User: What surface does this minibinder cover on SKP1-like protein 1 from Papaver somniferum?

Target: MSAPKGKTITLISSDEQNFNIQENIAFQSRTLTAMIAADNHDNTEILIPLTNVTGTILAKVIEYCDKHAADDECITDVEKDWDVEFVNVDAATLTHLTKAASFLKIKSLQNLTLQKVSEMIRYRTTGEVLNLFPDLFRVEEVPVKR

Starting binder: QNPFSMSPKELKQFAAEIAEEIKSFEELQVVVAKYKRLADEVEGDPKKSQVYKDIAGLTLKQYIENVKANN

This is the structural model for those sequences.
């Protein structure tokens, strides 16, 4: 009888792609941490469907979290250069990545993606901003107080 | 609360109040989509249409600042 090993966590994207991740990656997300804590299964595998994140975007989120999994490392110049290149993506991808970071409550990724959005809109008119980020208008209606 | 009679300072404050109630990027997208749609509905009046576009853009910018300040 061997001692139990750490749990495996399987994320299932909106287009039903499976991503197996370790806990240290999952715990960078406050949302995933809460979902794992709420899971009462004693199995070695936890399945978390993410109906609002496509597999392509989820893969990028996991890539970010894996790069930043170091426990207490100061950000190096190499990591800063990696982050700059990581968000050097088209506006549609940046918008979806920003949305996923917000839902998953990954503060460092939220800050990184929103900083990039801020830089892209800094000297632009409102009309230019709306043209740069057309996916800002592609949302399912959510009942919210105005 | 007639946004068409607001000064630029009043519009910025109006957008800041909207942004304070936004709790997620999805809620931001709903608000921006709303004001973009309102701007389109009055495109025959460029001044009114621009006020709605300004609210959308100011809310986005303020939301970004709010999230960065709270993280």
């Amino acid at each position: 009888m061997s001692a139990p090993k750490g749990k495996t966590i399987t994320l299932i994207s909106s287009d039903e792609q499976n991503f197996n991740i370790q806990e240290n990656i999952a715990f960078q997300s406050r949302t995933l941490t809460a979902m794992i804590a709420a899971d009462n299964h004693d199995n070695t595998e936890i399945l978390i469907p993410l109906t609002n994140v496509t597999g392509t975007i989820l893969a990028k989120v996991i890539e970010y979290c894996d790069k930043h999994a170091a426990d207490d490392e100061c950000i190096t110049d190499v990591e800063k250069d990696w982050d700059v290149e990581f968000v050097n993506v088209d506006a549609a991808t940046l918008t979806h990545l920003t949305k996923a970071a917000s839902f998953l409550k990954i503060k460092s990724l939220q800050n990184l993606t929103l900083q990039k959005v801020s830089e892209m809109i800094r000297y632009r008119t409102t009309g230019e901003v709306l043209n740069l980020f057309p996916d800002l208008f592609r949302v399912e209606e959510v009942p919210v107080k105005r | 609360q007639n946004p068409f009679s607001m000064s630029p300072k009043e519009l910025k404050q109006f957008a800041a109040e909207i942004a304070e109630e936004i709790k997620s990027f999805e809620e931001l997208q709903v608000v921006v989509a709303k004001y973009k749609r309102l701007a389109d509905e009055v495109e025959g009046d460029p001044k009114k249409s621009q006020v709605y576009k300004d609210i959308a853009g100011l809310t986005l910018k303020q939301y970004i600042e709010n999230v960065k300040a709270n993280n």

Advisor: It covers a mostly helical surface toward the target's C-terminus, where hydrophobic L114, I121, L136 and F137 lie among polar residues such as K99, S102 and T126. The 71-residue binder meets it mainly with helices 2 and 3. All structures and binding effects here are computed estimates, with no experimental test behind them.

User: With the starting design as the current lead, what do E21Q and K68E do?

Advisor: Predicted affinity falls. Binder position 21, in helix 1, has no lasting target contact either way. In helix 3, position 68 reverses charge and moves its hydrogen bond from target Q115 to S118. Binder F25 also loses its backbone hydrogen bond to target S102. Neither substitution can be blamed alone.

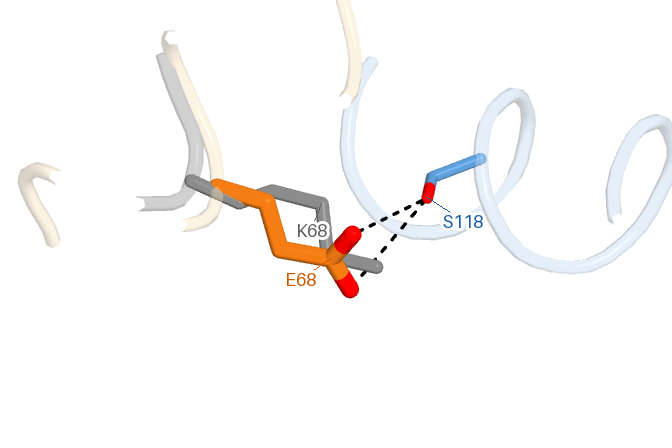
K68E near target S118, with the old side chain gray, the new one orange and the target blue. The close-ups each come from a single predicted structure, whose polar contacts are dashed; the description keeps to bonds found in a majority of the models.

User: What about E21G with Q29E?

Advisor: This candidate ranks lower. Binder Q29, in helix 2, touches target L136 and hydrogen-bonds to the backbone of D135. Glutamate trades those contacts for a salt bridge with target K99. That may be a poor exchange, though glycine could also destabilize helix 1 without touching the target.

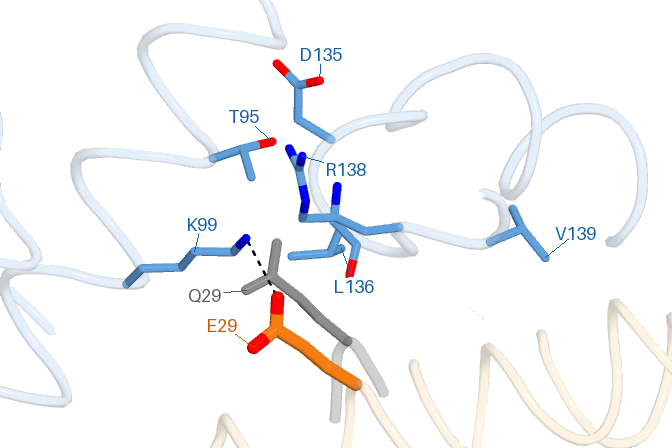
Q29E with target K99, D135 and L136.

User: And E26K with K36E?

Advisor: Predicted affinity decreases sharply. In the current lead's helix 2, E26 forms a salt bridge with target K99, and K36 rests against target F137. The candidate has no reliable placement. Repulsion between the new lysine and target K99 is plausible, but the two charge reversals cannot be separated.

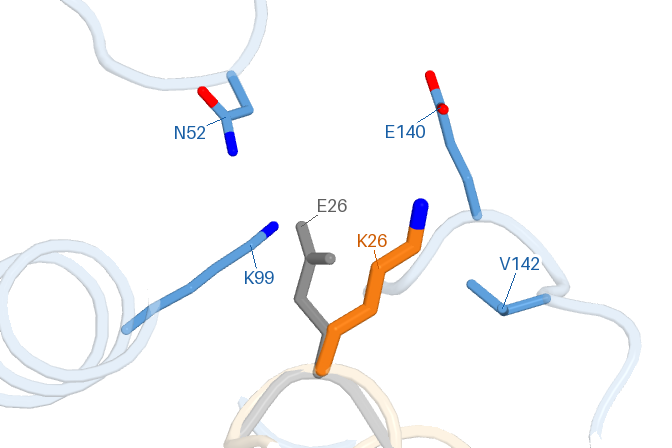
E26K overlaid on the earlier pose, near target K99 and E140.

User: How do E27Q and V67D fare?

Advisor: They rank far lower. Binder position 27, in helix 2, makes no persistent contact before or after. V67, in helix 3, sits against target L114, which aspartate only grazes. Placing a charge beside that leucine is probably costly, although E27Q may contribute.

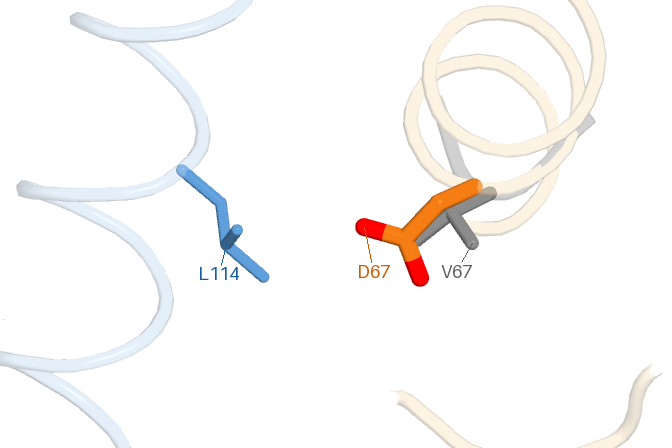
V67D beside target L114.

User: What does K34L do alone?

Advisor: Predicted affinity falls steeply, and the binder's placement becomes uncertain. Its K34, in helix 2, has no stable target contact, so the contacts do not explain the loss.

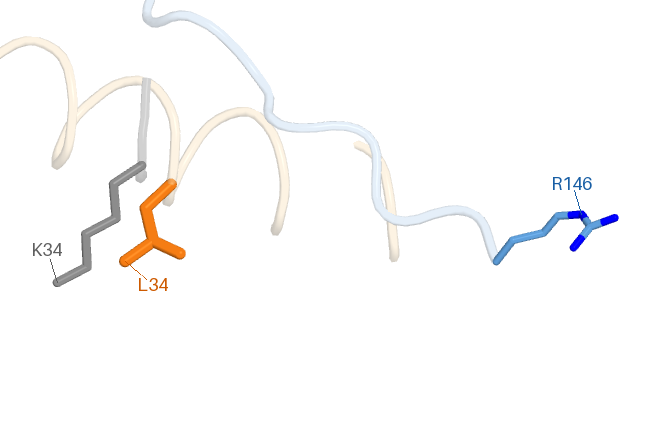
K34L with target R146.

User: What about Q29V?

Advisor: The candidate ranks much lower. Valine gives up the hydrogen bond to target D135 and meets target F133, L136 and F137 as the binder shifts. Binder F25 loses its contacts with target K99 and S102. The short, branched side chain may gain its hydrophobic contacts at the expense of helix 2's alignment.

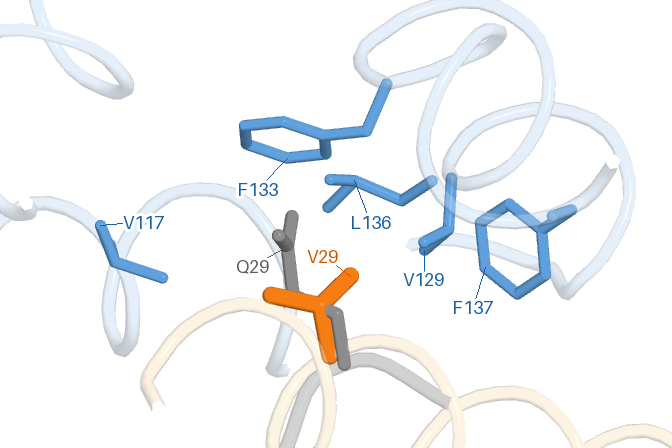
Q29V among target F133, L136 and F137.

User: And R37M?

Advisor: There is a large decrease in predicted affinity. Neither side chain at this helix 2 position holds a target contact. Elsewhere, some contacts form, while binder Q29 and N71 lose hydrogen bonds to target D135 and Q110, respectively. The effect appears indirect, and its cause is unclear.

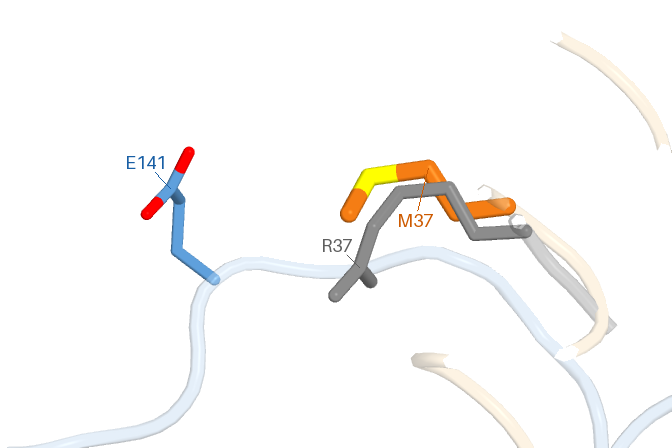
R37M with target E141.

User: What happens with D54N and I64V?

Advisor: Predicted affinity decreases. Both sit in helix 3. Asparagine preserves the hydrogen bond to target T126, while valine keeps target L114 and S118 but no longer reaches V117. Binder N71 also loses its bond to target Q110. Isoleucine's extra carbon may help fill this patch, though its role is not isolated.

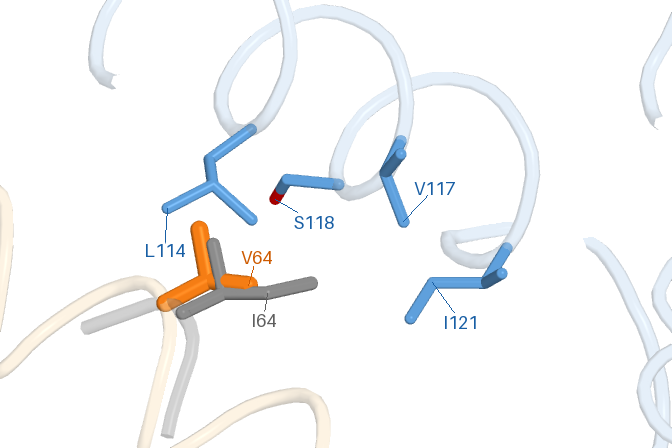
I64V facing target L114, V117 and S118.

User: How about K12E with E21K?

Advisor: Predicted affinity is essentially unchanged, and the current lead stays. Neither helix 1 position engages the target consistently before or after, which may explain why this pair of charge reversals is tolerated.

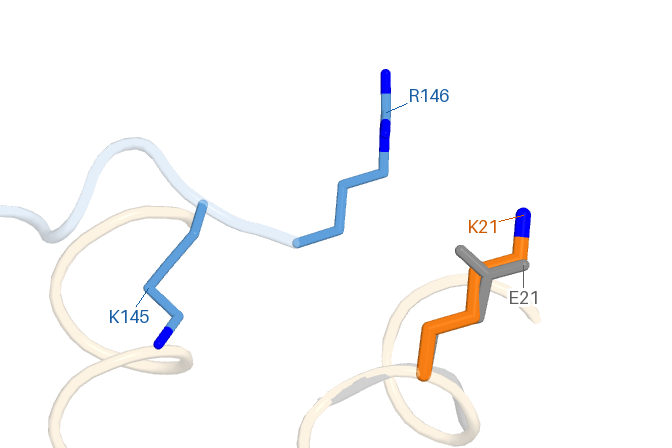
E21K with target K145 and R146.

User: What does V30M do?

Advisor: It ranks far lower. Both valine and methionine at this helix 2 position only brush target V139. Farther away, binder F25 loses contact with target T95 and S102, and binder E26 stops packing against target K99. The longer side chain may disturb how the helix sits.

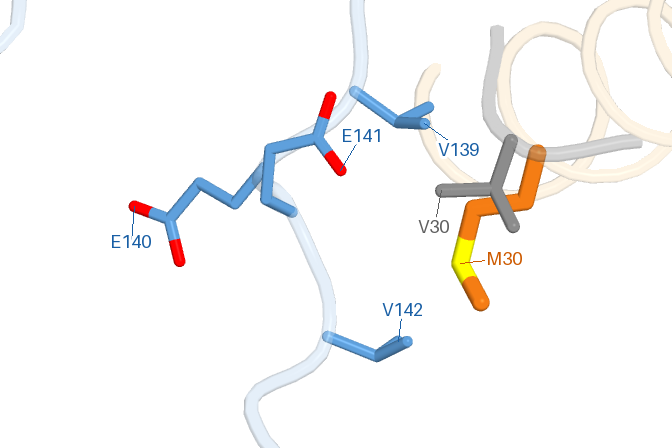
V30M beside target V139 through V142.

User: And K61F with Y63E?

Advisor: Predicted affinity falls sharply. In the current lead's helix 3, K61 lies against target I121 and Y63 skims target S102. No dependable bound arrangement emerges for the candidate, so the cost could come from the new ring, the new negative charge or both.

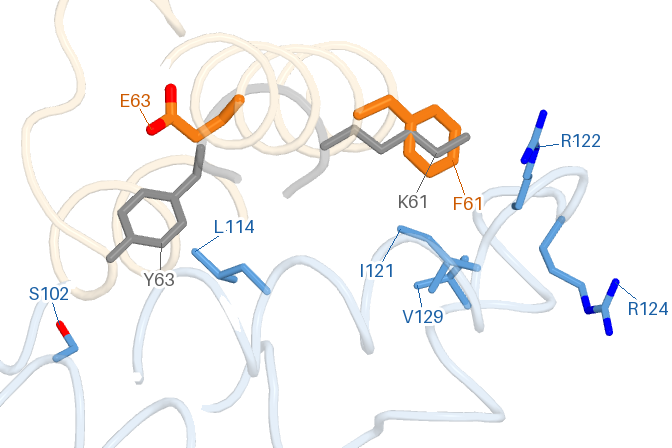
K61F and Y63E with target S102, L114, I121 and R124.

User: What about V32A?

Advisor: Predicted affinity rises, making this candidate the current lead. Alanine keeps valine's contact from helix 2 to target F137. Binder K36 gains contact with target L130, while binder A33 loosens against F137. A smaller side chain may let the helix settle more comfortably by the ring, and alanine also favors helical structure.

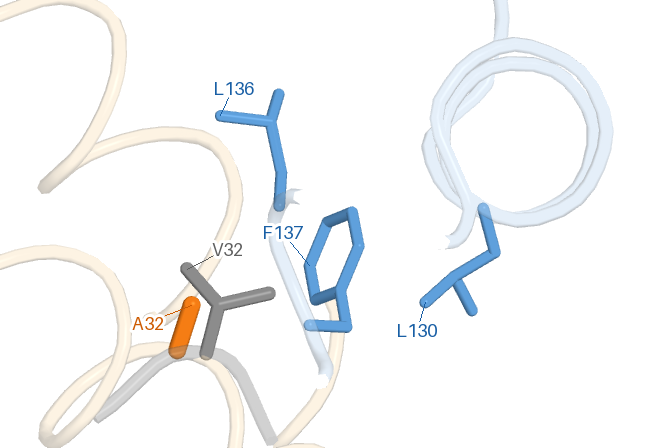
V32A with target L130, L136 and F137.

User: From there, what does A32Y do?

Advisor: The candidate ranks much lower, so alanine stays. Tyrosine still touches target F137, but binder K36, L60 and Y63 lose their respective contacts with target L130, L136 and L114. Alanine, valine and tyrosine rank in order of increasing size from best to worst, suggesting limited room here.

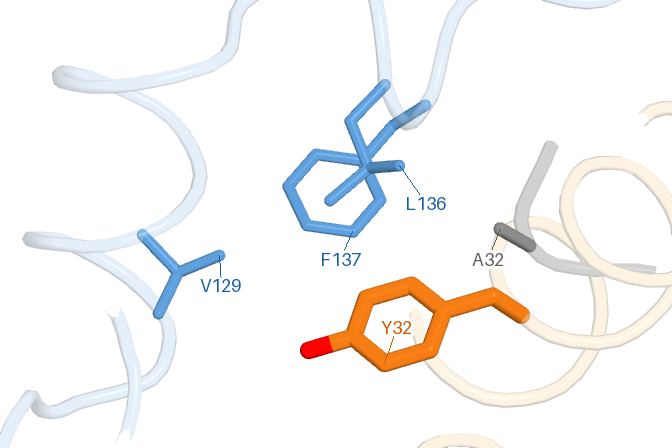
A32Y near target V129, L136 and F137.

User: How do S5K and A33I fare?

Advisor: Predicted affinity decreases. Binder position 5, in a loop, has no lasting target contact in either form. In helix 2, alanine only grazes target F137 and V139, whereas isoleucine packs against both and R138. The added contacts do not explain the decline, and either substitution could be responsible.

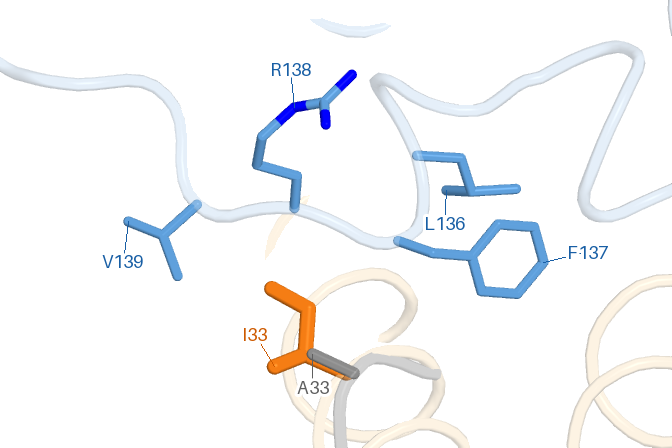
A33I with target F137, R138 and V139.

User: What about Q29M with K53M?

Advisor: This candidate ranks higher and becomes the current lead, keeping V32A. Binder M29 gives up the hydrogen bond to target D135 but lies against K99 and L136. Flexible, unbranched methionine may suit the leucine and lysine's hydrocarbon stem better than glutamate or valine does. In helix 3, position 53 moves from target L130 to T126, touching it and hydrogen-bonding through the binder backbone. The gain belongs to the pair.

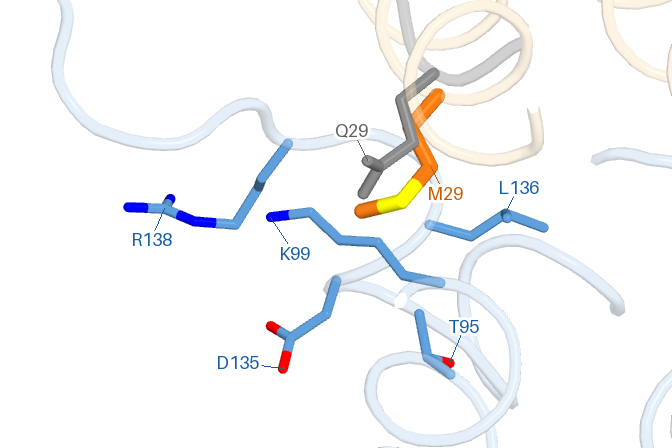
Q29M among target K99, D135 and L136.

User: And G57N?

Advisor: Predicted affinity holds about level, so the substitution is not carried forward. Glycine in helix 3 scarcely reaches target T126, while asparagine hydrogen-bonds to it and touches both T126 and V129. However, binder M53 loses its own hold on target T126, so the gains and losses may cancel.

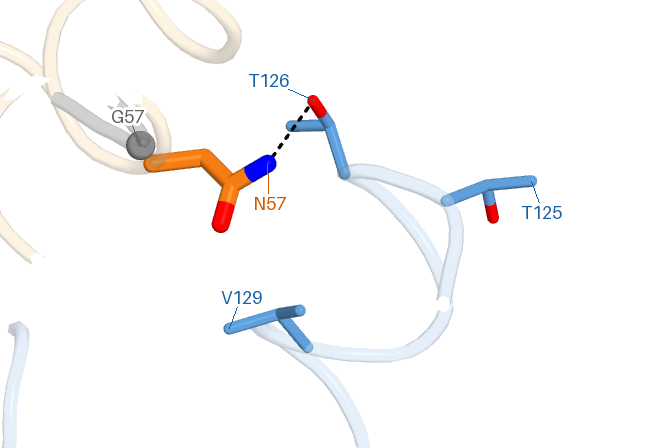
G57N with target T125, T126 and V129.

User: What does A56M do?

Advisor: Predicted affinity decreases greatly. Binder A56, in helix 3, lightly touches target T126 and F137. With methionine, the binder cannot be placed reliably. The longer side chain may crowd a space that fits only a small one.

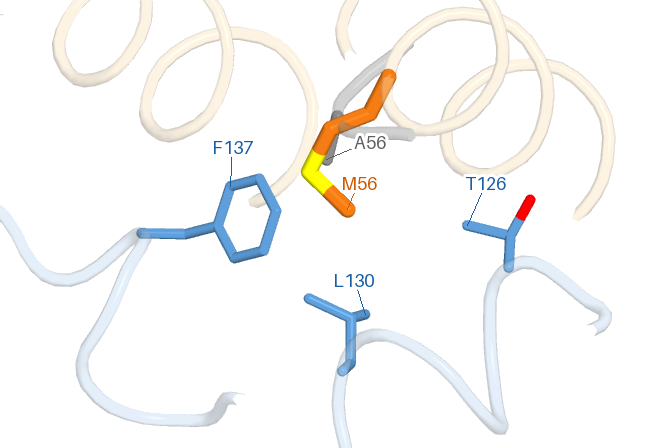
A56M near target T126, L130 and F137.

User: How about F25M with E26H?

Advisor: The pair ranks far lower. Binder F25, in helix 2, spans target T98, K99, L114 and L136, with a backbone hydrogen bond to S102. Binder E26 touches target K99, though it lies near the like-charged target E140. The candidate has no trustworthy pose. Losing the broad aromatic surface is a plausible cause, but histidine may contribute.

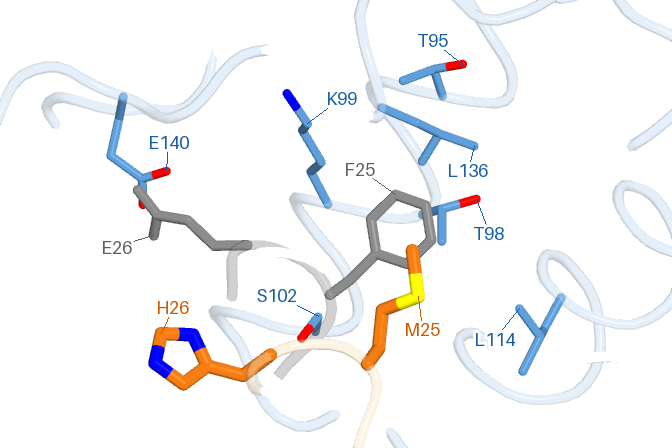
F25M and E26H with target T98, K99, L114, L136 and E140.

User: And K61Q?

Advisor: Predicted affinity falls steeply. In the current lead, K61 rests on target I121 and hydrogen-bonds to the backbone of R124. Glutamine leaves the binding arrangement unresolved. Lysine's long stem and charged tip may serve both contacts in a way that neither glutamine nor phenylalanine can.

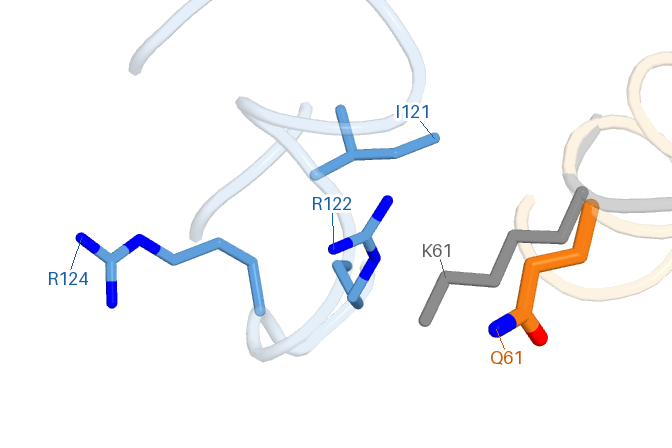
K61Q overlaid on the earlier pose, with target I121, R122 and R124.

User: Which design is best overall?

Advisor: The one carrying Q29M, V32A and K53M ranks far higher than the start, and its interface is predicted with confidence.

Its sequence is: QNPFSMSPKELKQFAAEIAEEIKSFEELMVVAAKYKRLADEVEGDPKKSQVYMDIAGLTLKQYIENVKANN

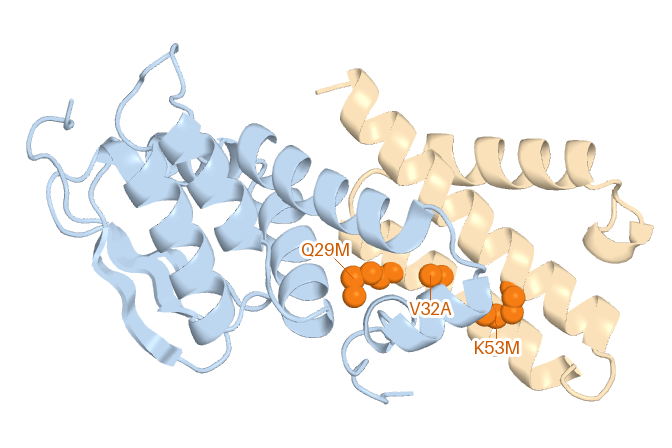
The final complex, with the target pale blue, the binder pale orange and the Q29M, V32A and K53M side chains as orange spheres.

User: What does this target want from a binder?

Advisor: The predictions favor two helices with closely fitted nonpolar side chains, edged by hydrogen bonds. On binder helix 2, that means aromatic F25 against target T98, K99, L114 and L136, flexible M29 by target K99 and L136, and small A32 and A33 at target F137. Binder E26 and K36 flank them, touching target K99 and L130, respectively.

On helix 3, they favor M53, introduced together with M29, at target T126, and a small residue at binder position 56. The binder's hydrophobic L60, I64 and V67 cover the patch around target L114, V117 and I121, while its K61 both packs and reaches the target backbone. Binder K68 and N71 add hydrogen bonds to target Q115, Q110 and N111.

The predictions disfavor larger side chains at binder positions 30, 32 and 56, valine at 29 and glutamine at 61. Paired substitutions also caution against a charge at 67 or reversed charges at 26, 36 and 68. Even binder K34 and R37, which lack lasting target contacts, are favored over the hydrophobic replacements tried.